Researcher: The target is a bacterial DUF5678 domain-containing protein: MKLEEAKKLYPNEWIAFRIDEDGDNPEGEVLLHDKDRREFGKRLAESHIVDVYVFYSGSIPEGYAIMF

The starting nanobody, numbered sequentially along its chain, is: QVQLQESGGGLVQAGGSLRLSCTTSGRTDGINPVSWFRQAPGEEREFVGAINLVNGYTDYADSVKGRFTISRDNAKNTFYLQMNSLKTEDTAVYYCAALRLISSNSDLYKLYWGQGTQVTVSS

Modeller: All structures here are computed, so every effect on binding is a prediction rather than a measurement.

Researcher: What does N55L do in the binder's CDR2?

Modeller: It scores level with the starting design, which remains the current lead. The asparagine has no lasting contact, whereas leucine rests against target G63 and Y64. Binder V54 and Y57 also settle against target G63 and M67, respectively, without any net predicted benefit.

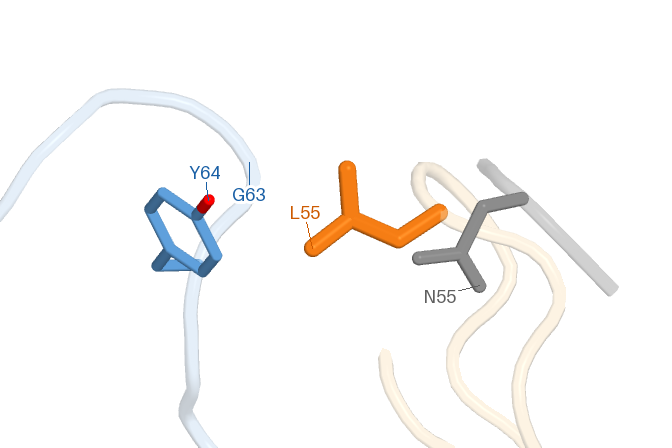
Binder swap N55L beside target G63 and Y64, with the old side chain gray, the new one orange and target residues blue. In every panel, a dashed line is a polar contact in that particular model; the text counts only contacts that most of the models share.

Researcher: And I102V with S103N, in CDR3?

Modeller: The pair is predicted to stabilize the complex and becomes the current lead. Valine keeps isoleucine's contact with target Y53. Where serine had no steady partner, asparagine hydrogen-bonds to target D24 and the G23 backbone. Binder N105 also engages target D24, and binder L108 reaches target I19. The new polar network is a plausible cause, though neither swap is tested alone.

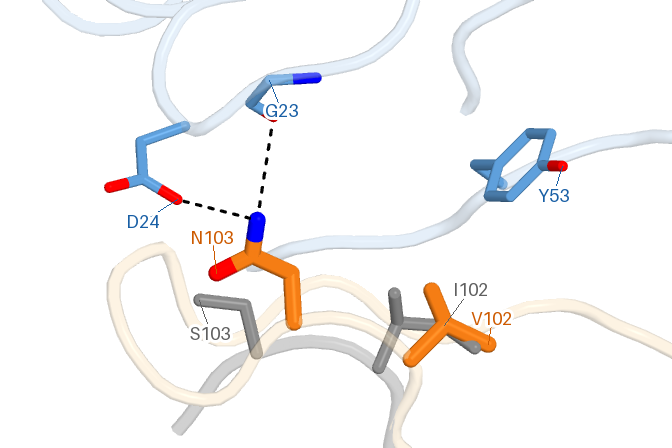
Binder swaps I102V and S103N with target G23, D24 and Y53.

Researcher: How about V54L in CDR2 with K110Y in CDR3?

Modeller: That mutant scores below the current lead. Binder position 54 loses a faint touch on target G63. Tyrosine lies against target D51, V52 and Y53, but replaces lysine's salt bridge to D51 with a hydrogen bond. Binder N103 also loses both hydrogen bonds. These polar losses may matter, but the two swaps share the result.

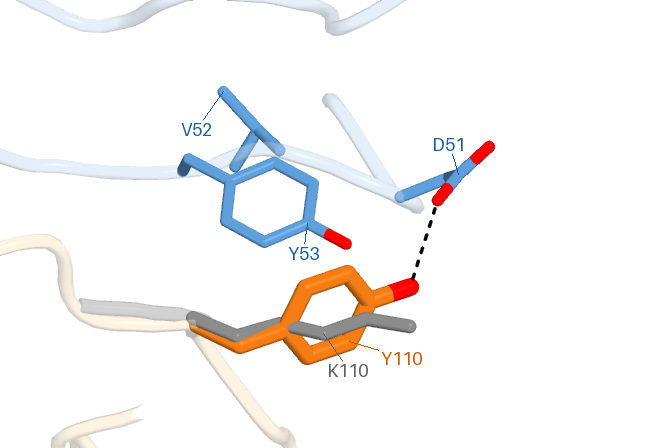
Binder swap K110Y with target D51, V52 and Y53.

Researcher: What about K110I alone?

Modeller: It is a large predicted loss. No reliable bound arrangement emerges, so the new contacts are unknown. Lysine pairs its charge with target D51 and lies along Y53, and a short, branched, uncharged side chain presumably cannot fill both roles.

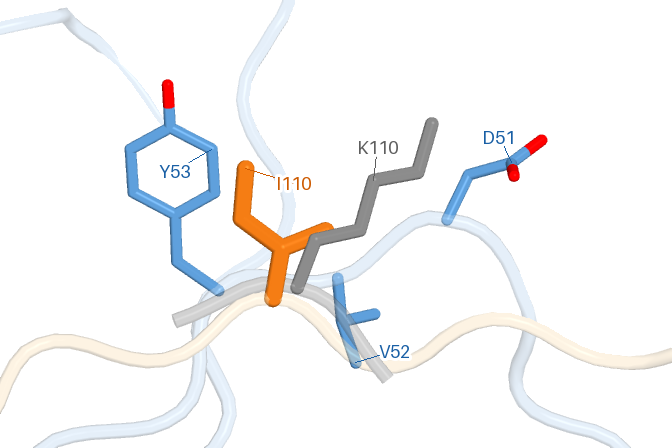
Binder swap K110I with target D51, V52 and Y53.

Researcher: How does N103K fare in CDR3?

Modeller: The calculation is indifferent, so asparagine stays. Lysine trades the hydrogen bonds to target G23 and D24 for a salt bridge to D22. Binder N105 lets go of target D24, and binder L108 of target I19. The new charge pair may offset those losses.

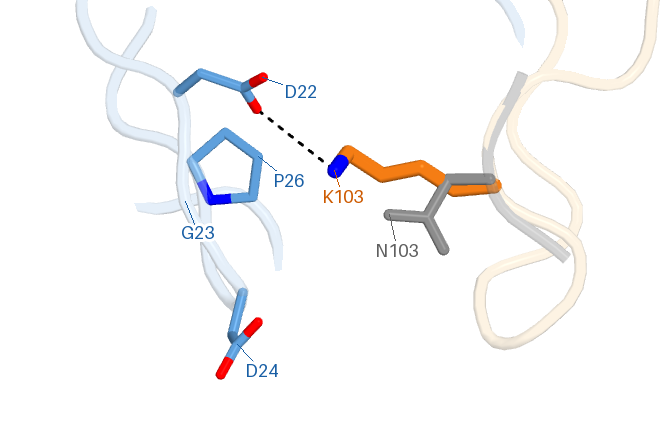
Binder swap N103K with target D22, G23, D24 and P26.

Researcher: And D59E in CDR2 with Y109W in CDR3?

Modeller: There is no clear predicted change, and neither is kept. Aspartate forms a salt bridge with target R38 here, while the longer glutamate reaches both R37 and R38. Tryptophan preserves the backbone hydrogen bond to target V54 but lacks tyrosine's packing against target I66. The effects could be small or could cancel.

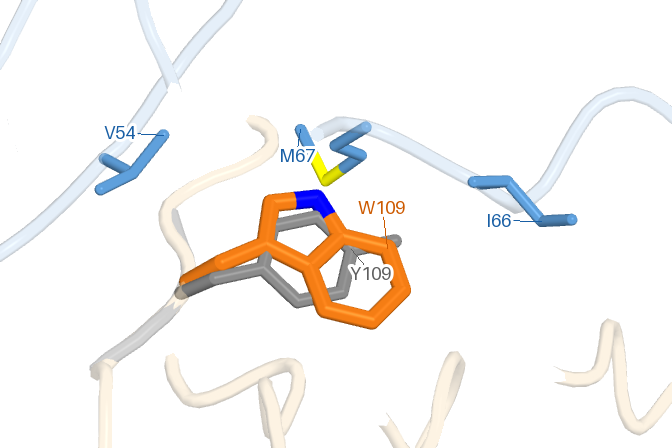
Binder swap Y109W with target V54, I66 and M67.

Researcher: What happens with L108F in CDR3?

Modeller: It is strongly disfavored by the calculation. Leucine nestles among target I19, Y53 and F55, whereas the mutant cannot be placed with confidence. That hydrophobic patch may not suit a larger, rigid ring.

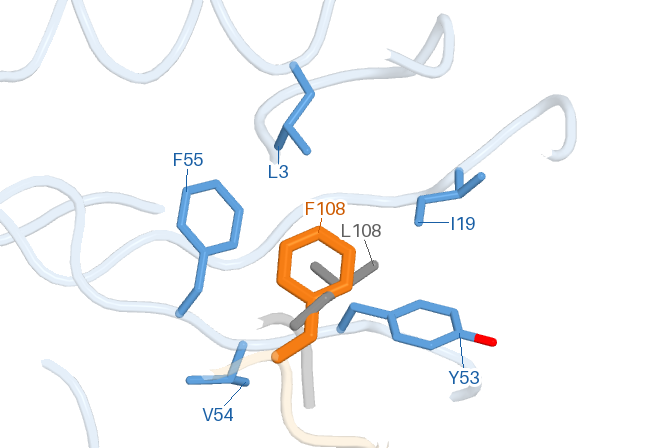
Binder swap L108F with target residues including I19, Y53 and F55.

Researcher: And L53S in CDR2?

Modeller: It scores above the current lead and is carried forward. Neither leucine nor serine makes steady contact with the target, so the contacts do not explain the gain.

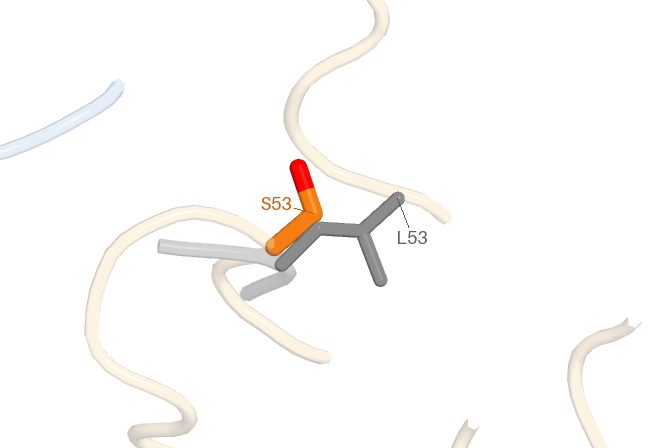
Binder swap L53S, with no target residue near enough to draw.

Researcher: What do L99N and K110I do together in CDR3?

Modeller: They are predicted to destabilize the complex greatly, leaving no trustworthy pose. The mutant gives up both a leucine seated on target V54, I66 and F68 and the lysine paired with target D51. K110I already gives a large loss alone, so this says little about L99N.

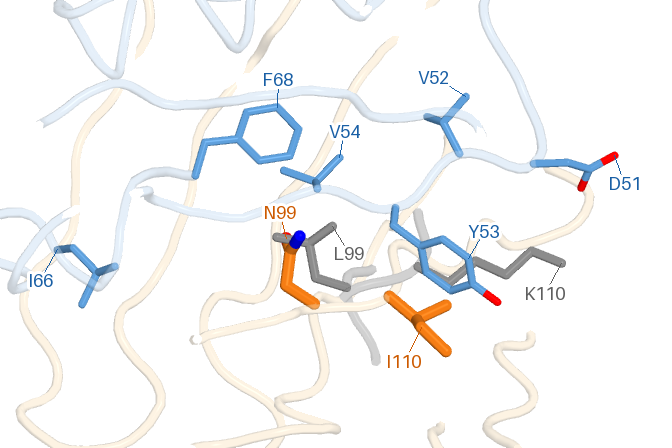
Binder swaps L99N and K110I with target residues including D51, Y53, I66 and F68.

Researcher: How about V54H in CDR2 with N105K in CDR3?

Modeller: The pair is computed to be neutral and is not adopted. Binder position 54 has no stable contact either way. Lysine stays against target D24 and replaces asparagine's hydrogen bond with a salt bridge, suggesting that this aspartate accepts either kind of partner.

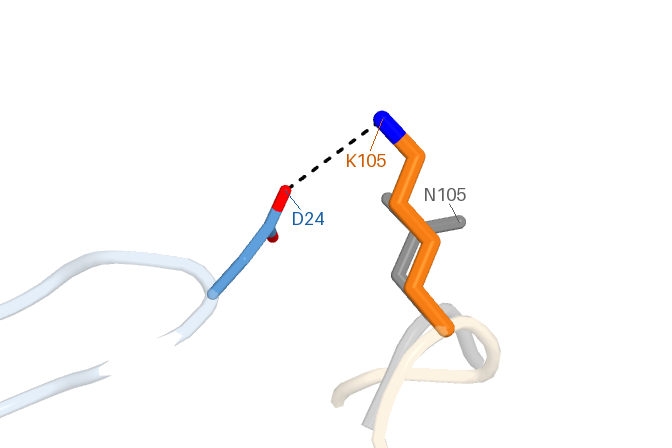
Binder swap N105K with target D24.

Researcher: And the binder's V54I alone?

Modeller: It scores about the same, so valine stays. Neither side chain holds on to the target, and a new contact between binder A50 and target M67 brings no evident advantage.

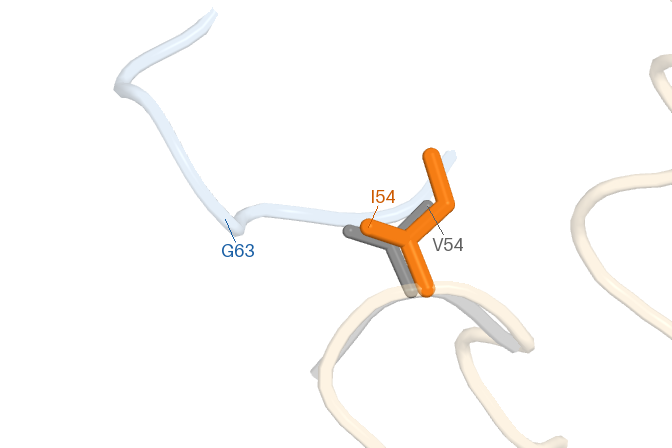
Binder swap V54I with target G63.

Researcher: What about Y57I in CDR2 with S106Y in CDR3?

Modeller: The prediction is essentially unchanged, and so is the current lead. Either residue at binder position 57 only grazes target M67. Serine brushes target L3, K7 and D24, while the new tyrosine lies against L3, E4 and N25 and hydrogen-bonds to D24 and the N25 backbone. However, binder N103 and N105 lose their hydrogen bonds to that loop, so one set of interactions may simply replace another.

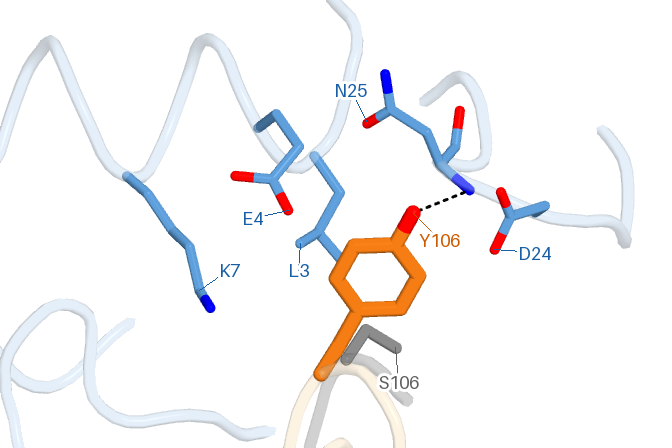
Binder swap S106Y with target L3, E4, K7, D24 and N25.

Researcher: What does N103H do?

Modeller: It is computed to be unfavorable. Asparagine hydrogen-bonds to target G23 and D24, whereas histidine merely skims D22 and G23. Binder N105 loses its hydrogen bond to target D24 too. Unlike lysine at this position, histidine gains no salt bridge in return, which may explain the difference.

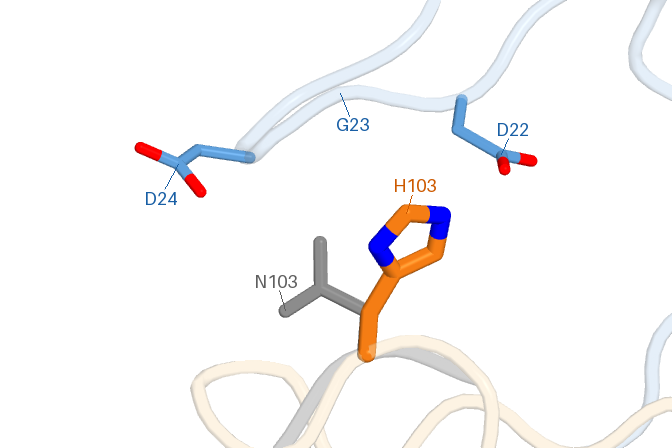
Binder swap N103H with target D22, G23 and D24.

Researcher: And A97L, at the start of CDR3?

Modeller: It roughly ties with the current lead and is set aside. Alanine has no steady contact, and leucine only just reaches target F68, while binder L99 slips off target V54.

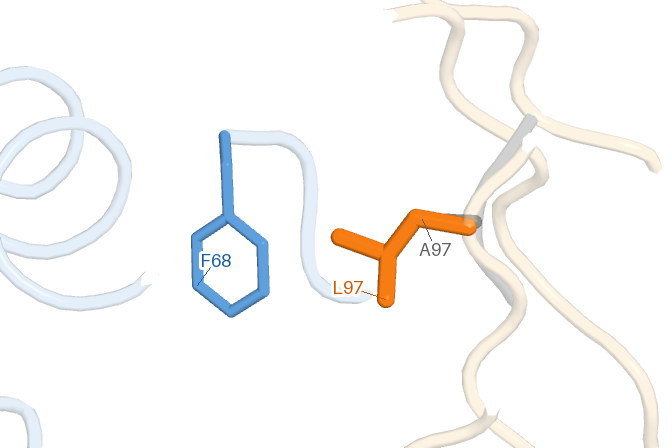
Binder swap A97L with target F68.

Researcher: How do D59F and L99G fare together?

Modeller: They score far below the current lead, with no dependable bound structure. Phenylalanine cannot form aspartate's salt bridges, now made with both target R37 and R38. Glycine has no side chain to cover target V54, I66 and F68 as leucine does. Either swap, or both, could be responsible.

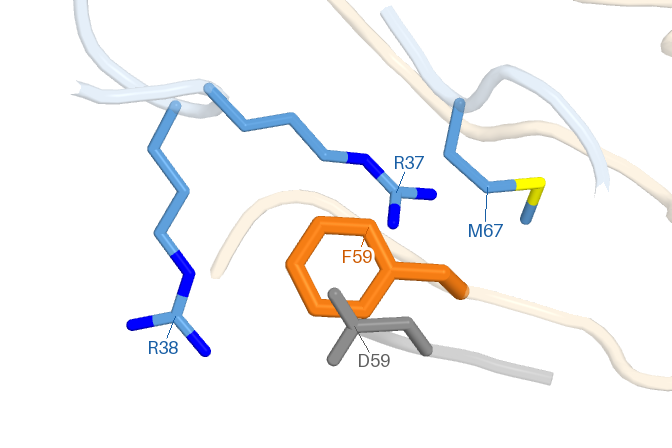
Binder swap D59F with target R37, R38 and M67.

Researcher: What about S106I?

Modeller: It is favored by the calculation and joins the current lead. Serine's glancing contacts with target L3, K7 and D24 give way to firmer packing against D24. Isoleucine may help by adding contact while sparing the neighboring hydrogen bonds, which disappear in the mutant containing S106Y.

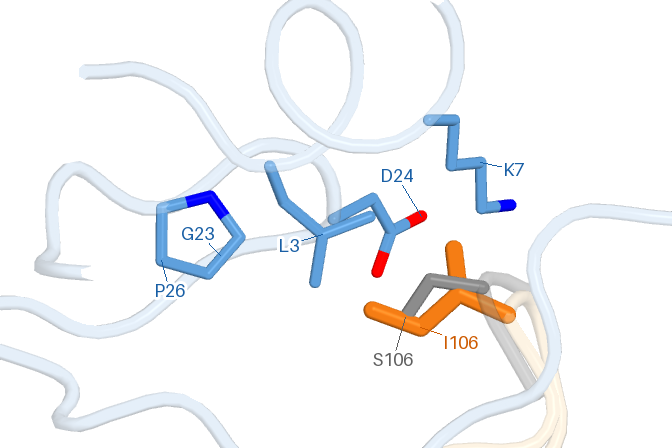
Binder swap S106I with target residues including L3, K7 and D24.

Researcher: And L99I?

Modeller: That is a predicted loss. Leucine spans target V54, I66 and F68, but isoleucine keeps only I66, and binder N103 loses its bond to the target G23 backbone. The two side chains are equal in size, so where they branch probably matters.

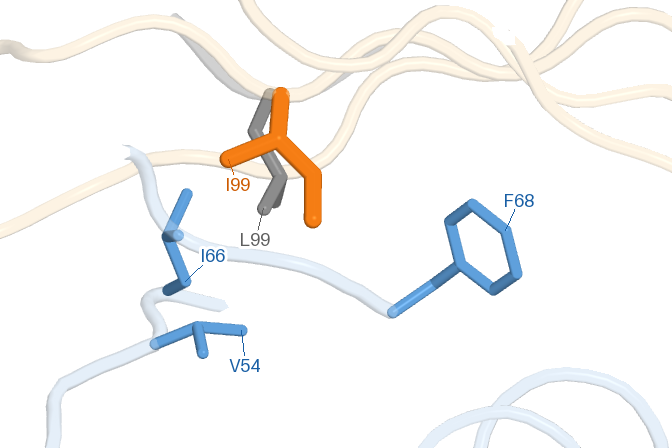
Binder swap L99I with target V54, I66 and F68.

Researcher: What does L108F do now that the current lead carries L53S and S106I?

Modeller: Again it is predicted to destabilize the complex severely. This time the ring is placed, touching target L3 and F17 as well as leucine's partners I19, Y53 and F55, while binder N105 loses its packing against target D24. The wider contact may reflect crowding, though the contacts alone do not account for so large a loss.

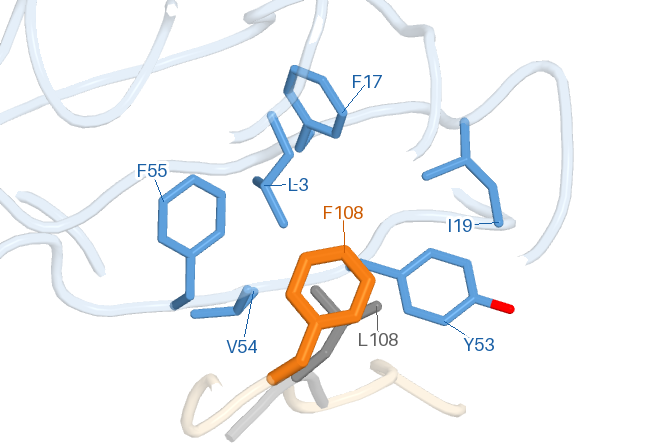
Binder swap L108F with target residues including L3, F17, I19, Y53 and F55.

Researcher: How about P33S in CDR1?

Modeller: It gives a predicted gain and is kept. Proline rests on target I66 and M67. Serine retains the M67 contact and hydrogen-bonds to the I66 backbone, plausibly satisfying a polar group that proline cannot. Binder N32 and Y57 also gain packing against target A65 and M67, respectively.

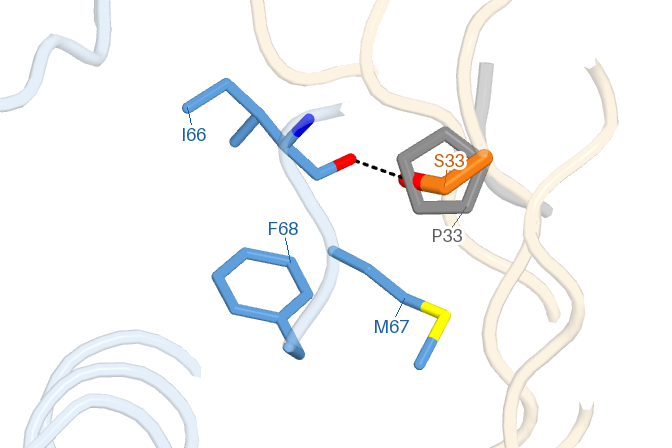
Binder swap P33S with target I66, M67 and F68.

Researcher: Which design comes out best overall?

Modeller: The one carrying P33S, L53S, I102V, S103N and S106I, which scores far above the start and has a confidently predicted interface. Its sequence is: QVQLQESGGGLVQAGGSLRLSCTTSGRTDGINSVSWFRQAPGEEREFVGAINSVNGYTDYADSVKGRFTISRDNAKNTFYLQMNSLKTEDTAVYYCAALRLVNSNIDLYKLYWGQGTQVTVSS

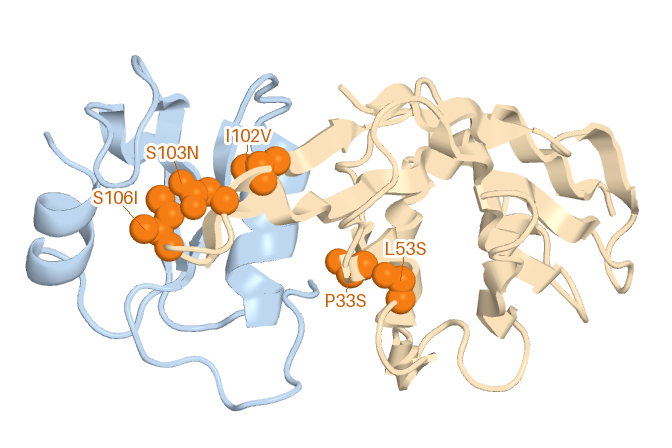
The whole final complex, with the target pale blue, the binder pale orange and side chains that differ from the start as orange spheres.

Researcher: What does this target want from a binder?

Modeller: The predictions favor an interface built around CDR3. Binder Y109 and L111 pair backbone to backbone with target V54 and V52. Leucine is preferred at binder 99, against target V54, I66 and F68, and at binder 108, against target I19, Y53 and F55. Lysine at binder 110 supplies the charge for target D51. An acidic residue at binder 59 appears to suit target R37 and R38, though no single swap tests it. Binder framework residues F37, R45, F47 and W113 cover the target's helical surface from R38 to A45, and their alternatives are unexplored.

Around that core, the calculation favors hydrogen-bonding side chains at binder 103 and 105 facing the target's G23 and D24 loop, with isoleucine at binder 106 alongside. It also prefers serine at binder 33, beside the target I66 backbone, and at binder 53 for reasons the contacts leave open.

The predictions argue against removing the charge at binder 110, enlarging 108 to phenylalanine, changing the branching at 99, or giving up the hydrogen bonds at 103 without a replacement. Larger hydrophobic side chains at binder 54, 55 and 97 bring no predicted gain, so extra contact alone is a poor guide.